The target was SH3 domain-binding glutamic acid-rich-like protein, a small metazoan protein. Its site was a mostly helical surface bordered by strands, mixing charged, polar and hydrophobic side chains.

Target sequence: MSEIRVYYSSVSGCLKTKKQQQHILMVLDGRKIVHTDVDVTQDPENKDKMRRIACNDAALPPQICNGDQYCGDYEGFLNAVEEEKLTEFLKL

The binder was a 116-residue nanobody (VHH), starting from: QLQLVESGGGLVQAGGSLRLSCTASGSADLMGWFRQGPGKEREFVAYIFVDDGVTYYADSVKGRFTISRDNAKNTLYLQMNSLKSEDTAVYYCAAFNFSVSTRPVWGKGTRVTVSS

Computed backbone of the complex, before any changes:
Amino acid sequence: MSEIRVYYSSVSGCLKTKKQQQHILMVLDGRKIVHTDVDVTQDPENKDKMRRIACNDAALPPQICNGDQYCGDYEGFLNAVEEEKLTEFLKL
Amino acid sequence: QLQLVESGGGLVQAGGSLRLSCTASGSADLMGWFRQGPGKEREFVAYIFVDDGVTYYADSVKGRFTISRDNAKNTLYLQMNSLKSEDTAVYYCAAFNFSVSTRPVWGKGTRVTVSS
């Protein structure tokens, strides 16, 4: 069973981040890929978990993981979509 | 709430053209088209950001399909040219208002059949 999580920010002052998050969420939902959306502004623990999985204390949303495995950020996602390797990117 | 109604599907010969429409009953930030062919997974076709008109296309449709939007009618279009049998699918409109939900709303779909 997949444990795909998308870490996102519901409160973003950056239009770039908002659009990146929207793109990820639309594609995952459209592909019927089961996932959980985790708002990093809802609980500081959510941001801490995102950064631990990404192994990057400065990581910012959006970030994607599958269970304890880091999948990547928006650029990784976009490359995977363009290369038609989304399943591999998500470690499914 | 936000509802989407697609139209414009039909039977067309290979090499032909067809224009799909999707009318939305509410606000959206991002609108797009997906499709699902026989025995295939639903796949991305194109999207357009409502605020600035920036578009993105799947490689398989670049140069043949054009996504556009009429803001006054709150209507999304997909102009499909040089159609191939591989384009046969049910085409779904999707719309997303991120301030309301992290999940898009989907239409019921409109069928496009490309015959040789």

Numbering is sequential along each chain, not an antibody scheme. All structures and binding effects were computed rather than measured.

In the starting design, the first baseline, the binder's L30, F34, F96 and F98 gathered around the target's Q22, L25 and M26. Salt bridges flanked this patch, including those to the target's K19 and D37.

## Trial 1: position 98

With F to M at position 98 in place, predicted binding stayed about level. Like phenylalanine, methionine lay against the target's Y8, Q22 and L25, but it traded K18 for Q21. An aromatic ring seemed unnecessary here. The baseline was unchanged.

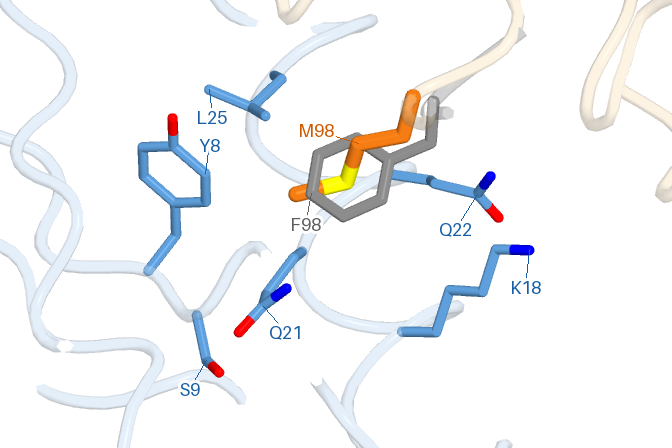
F to M at position 98, with the old side chain gray, the new one orange, and target residues including Y8, K18, Q21, Q22 and L25 blue. In every panel, a dashed line is a polar contact in that particular model; the discussion ignores those that don't recur across predictions.

## Trial 2: positions 54 and 98

V to E at position 54, together with F to M at position 98, improved predicted binding. Valine had made no lasting contact, whereas glutamate formed a salt bridge with the target's K19, while the binder's D51 lost its own. Since methionine alone had been neutral, the gain probably came from the glutamate reaching that lysine. Both changes entered the baseline.

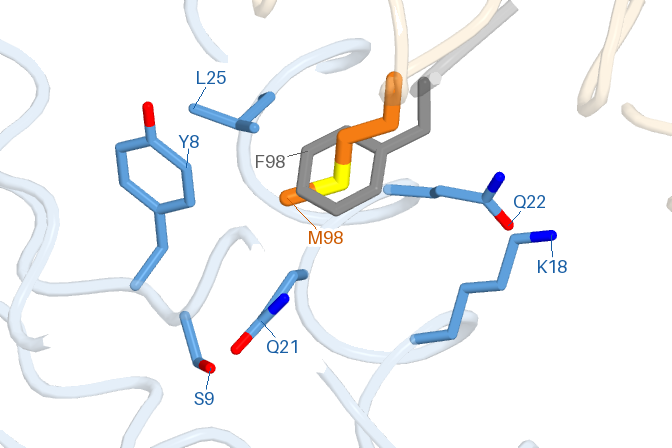
F to M at position 98, near the target's Y8, K18, Q21, Q22 and L25.

## Trial 3: positions 30 and 52

With L to T at position 30 and D to Q at position 52, affinity was predicted to decrease. Threonine still touched the target's M26 but replaced leucine's packing against Q22 with a hydrogen bond. Glutamine, being uncharged, gave up the salt bridge to the target's K19 and rested on L15. Either loss could have been responsible, and neither change was kept.

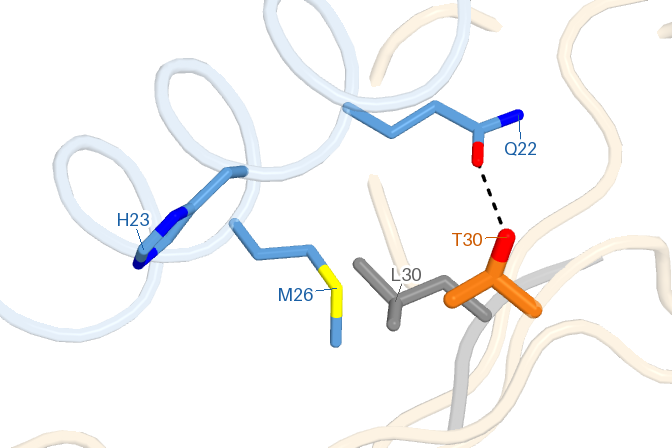
L to T at position 30, beside the target's Q22, H23 and M26.

## Trial 4: position 103

Swapped into the baseline, R to Q at position 103 impaired modelled binding. Arginine had paired with the target's D37, lain against H35 and hydrogen-bonded to that residue's backbone. Glutamine held none of these contacts, presumably lacking both the charge and the length. Arginine was retained.

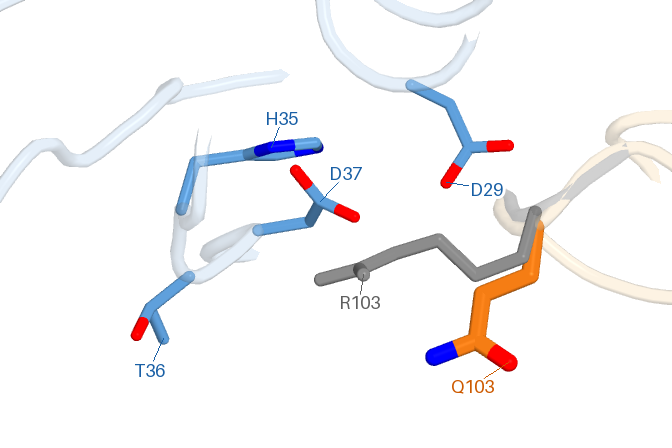
R to Q at position 103, with the target's D29, H35, T36 and D37.

## Trial 5: position 28

With A to V at position 28 in place, predicted binding rose. Neither residue touched the target consistently, so direct contacts did not explain the gain. Elsewhere, the binder's Y47 left the target's M26 and V27 and hydrogen-bonded to H23, while the binder's F49 and F96 added packing. The effect may have been indirect, through loop shape. Valine joined the baseline.

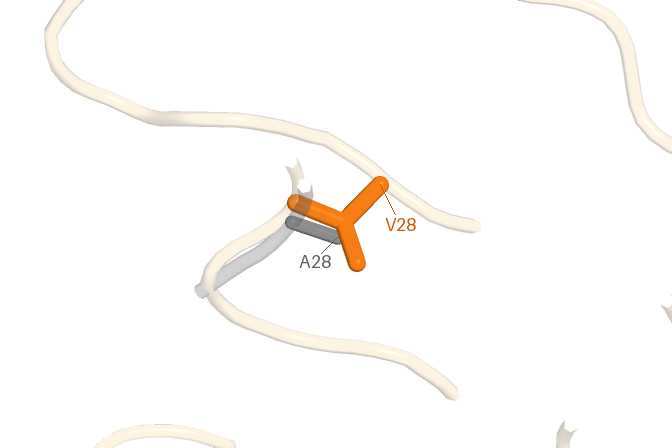
A to V at position 28, with no target residue near enough to draw.

## Trial 6: position 30

L to G at position 30 weakened predicted binding. Leucine had covered the target's Q22 and M26, whereas glycine only grazed Q22. Removing the side chain probably left a gap over the helix and may have loosened the binder's loop. Leucine stayed.

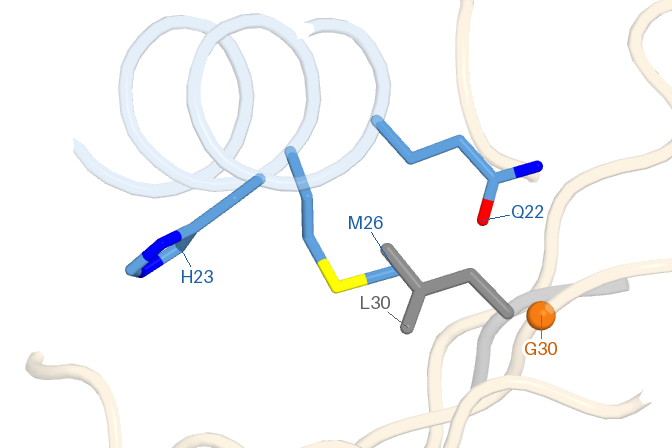
L to G at position 30, beside the target's Q22, H23 and M26.

## Trial 7: position 49

After F to Y at position 49, affinity was expected to stay about the same. Tyrosine preserved the ring's contacts with the target's K19 and Q22 and added a hydrogen bond to the K19 backbone. That bond may only have repaid the cost of taking a hydroxyl out of water. The change was not adopted.

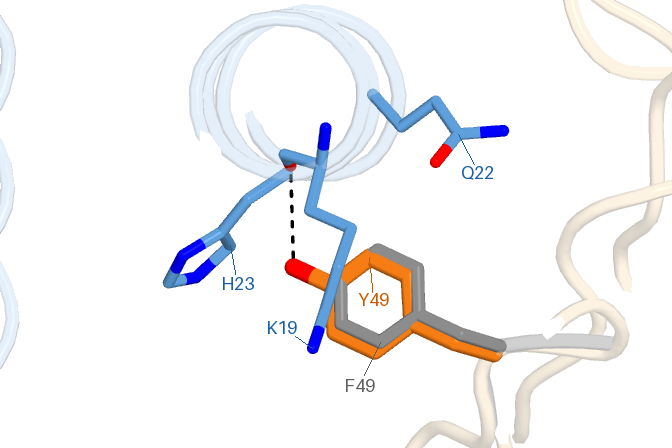
F to Y at position 49, with the target's K19, Q22 and H23.

## Trial 8: position 96

Introduced into the baseline, F to L at position 96 boosted computed binding. Phenylalanine had touched the target's Q22, L25 and M26, while leucine reached only Q22, and the binder's D29 lost a hydrogen bond to that glutamine. These losses did not account for the improvement, though a smaller side chain might have eased crowding. Leucine was carried forward.

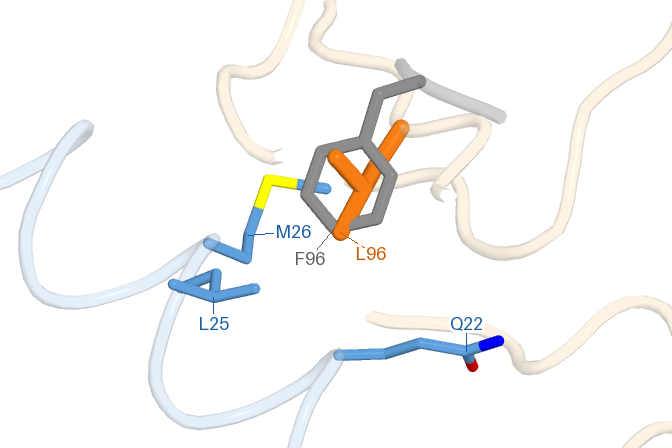
F to L at position 96, near the target's Q22, L25 and M26.

## Trial 9: position 49

With F to Y at position 49 in the updated baseline, predicted binding stayed roughly level. Both rings rested on the target's K19, and tyrosine again hydrogen-bonded to its backbone. The binder's D52 lost touch with the target's L15. The extra bond brought no evident net benefit, and phenylalanine remained.

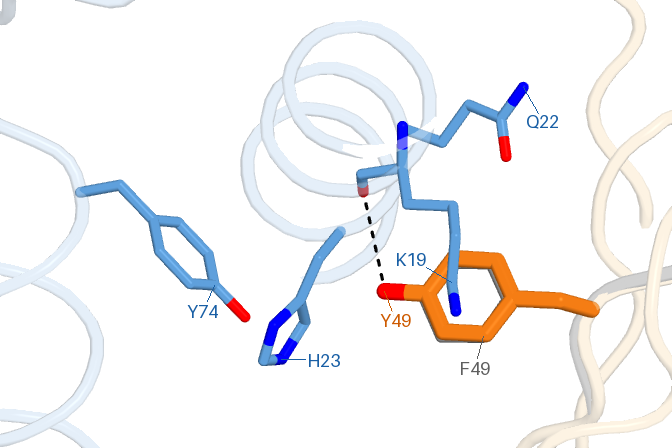
F to Y at position 49, with the target's K19, Q22, H23 and Y74.

## Trial 10: position 47

Y to M at position 47 improved modelled binding. Tyrosine had leaned only on the target's H23, whereas methionine reached both H23 and M26. A flexible nonpolar chain plausibly fitted this surface better than a rigid ring. The binder's D51 also moved its salt bridge from the target's K18 to K19, and the backbone of the binder's M98 gained a hydrogen bond to the target's Q22. This design became the baseline.

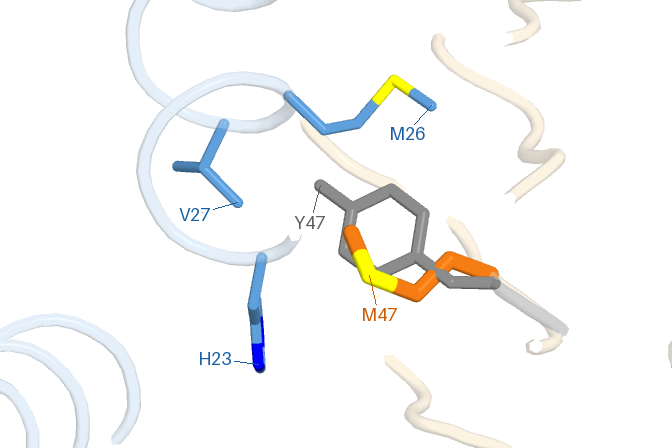
Y to M at position 47, beside the target's H23, M26 and V27.

## Trial 11: position 99

Given S to Y at position 99, affinity was predicted to stay about where it was. Serine had merely brushed the target's K18, and tyrosine settled against it, while the binder's F34 lost contact with the target's V27. Covering a flexible lysine may have been worth little. Serine was kept.

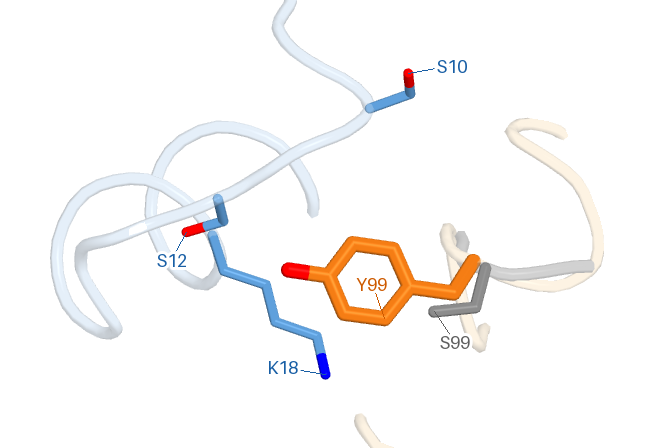
S to Y at position 99, near the target's S10, S12 and K18.

## Trial 12: position 49

Swapped into the baseline, F to Y at position 49 did not appreciably alter predicted binding. Tyrosine once more kept the ring on the target's K19 and bonded to its backbone. Losses elsewhere may have offset this, including the salt bridge from the binder's D51 to that lysine. The baseline stood.

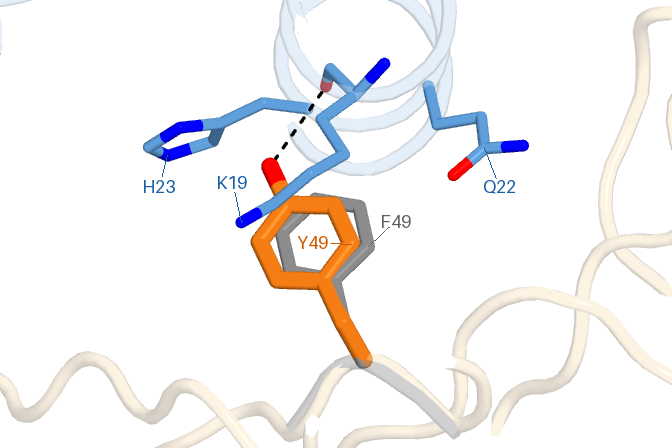
F to Y at position 49, with the target's K19, Q22 and H23.

## Trial 13: position 95

With A to I at position 95 in place, computed binding held about steady. Both side chains only skimmed the target's M26, although the binder's neighbouring L96 gained contact with it. The added bulk apparently found little target surface to cover, and alanine stayed.

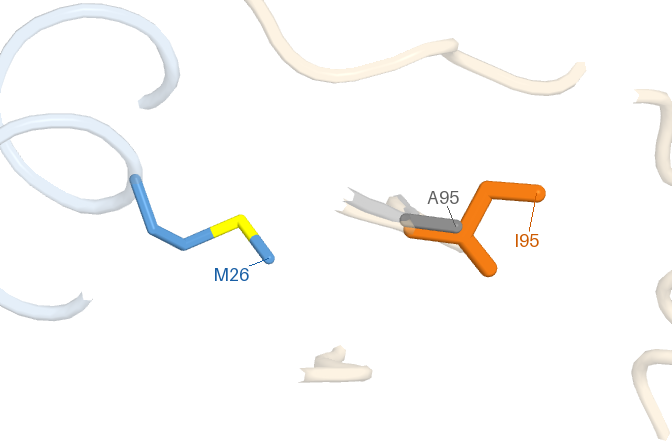
A to I at position 95, near the target's M26.

## Trial 14: positions 47 and 98

M to Y at position 47, combined with M to L at position 98, greatly weakened predicted binding. Tyrosine hydrogen-bonded to the target's H23 but lost M26. At position 98, methionine had nestled against the target's Y8, K18, Q21 and Q22, whereas branched leucine made only glancing contacts and lost the backbone hydrogen bond. Undoing trial 10 would explain part of the drop, and its size suggested that leucine added to it. Both changes were discarded.

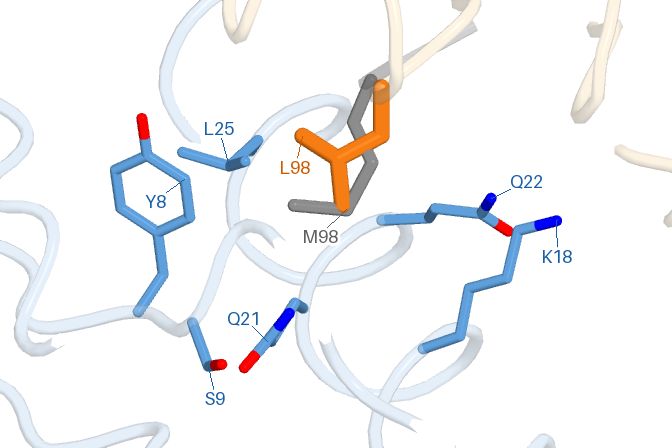
M to L at position 98, near the target's Y8, K18, Q21, Q22 and L25.

## Trial 15: position 30

After L to Y at position 30, affinity was expected to decrease sharply. Tyrosine kept leucine's contacts with the target's Q22 and M26 and added H23. However, the binder's M47 came off the target's M26, and the binder's R42 lost its hydrogen bond to the target's G30 and its packing against K32. The bulky ring probably disturbed the surrounding fit. Leucine was retained.

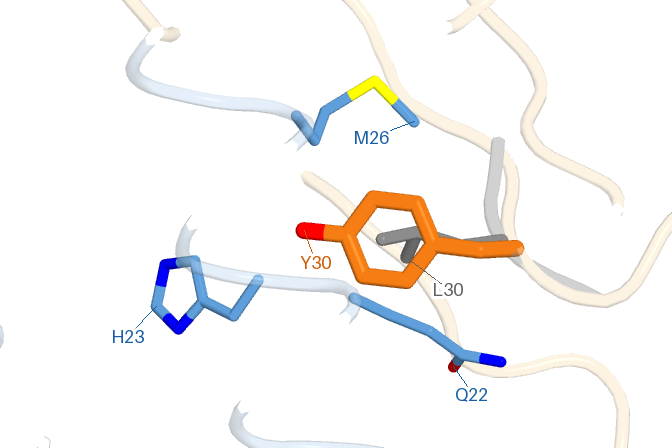
L to Y at position 30, beside the target's Q22, H23 and M26.

## Trial 16: position 103

Placed in the baseline, R to Q at position 103 impaired predicted binding. Here arginine had bridged to both D29 and D37 of the target while also holding H35. Glutamine again made no stable contact, supporting the inference that this acidic patch needed a long, positive side chain. The change was dropped.

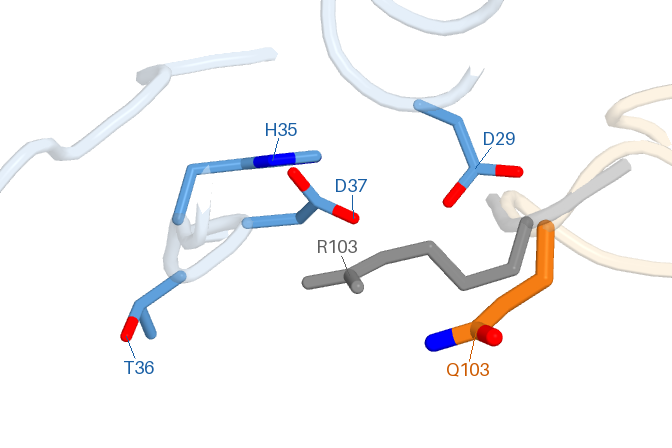
R to Q at position 103, with the target's D29, H35, T36 and D37.

## The resulting design

The best design overall came from trial 10. It carried A to V at position 28, Y to M at position 47, V to E at position 54, F to L at position 96 and F to M at position 98. Its predicted binding was far better than that of the starting design, and its interface was modelled with confidence.

Final sequence: QLQLVESGGGLVQAGGSLRLSCTASGSVDLMGWFRQGPGKEREFVAMIFVDDGETYYADSVKGRFTISRDNAKNTLYLQMNSLKSEDTAVYYCAALNMSVSTRPVWGKGTRVTVSS

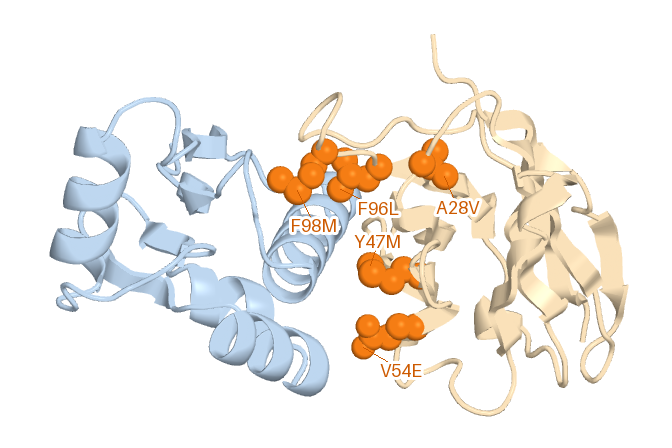
The whole final complex, with the target pale blue, the binder pale orange and the side chains that differ from the start as orange spheres.

## What the target wanted from a binder

The predictions favored a nonpolar centre of well-fitted side chains over the target's Q22, H23 and M26. On the binder, that meant leucine at positions 30 and 96 and methionine at 47, alongside F34. Position 98, reaching the target's Y8, accepted methionine or phenylalanine, and position 49 accepted phenylalanine or tyrosine. Valine was preferred to alanine at 28, without direct contact.

Around that centre, the predictions favored complementary charges. The binder's acidic D51, D52 and E54 faced the target's K19, and the binder's R103 spanned the target's D29, H35 and D37. The binder's R42, T102 and W106 supplied further hydrogen bonds but were never varied.

The predictions argued against removing the side chain at position 30 or enlarging it to tyrosine, and against replacing arginine with glutamine at 103. Threonine at 30, glutamine at 52 and leucine at 98 were also suspect, though each was tried only in a pair. An added hydrogen bond at 49 or more bulk at 95 or 99 brought no predicted gain, so fit and charge pairing appeared to matter more than simply adding contacts.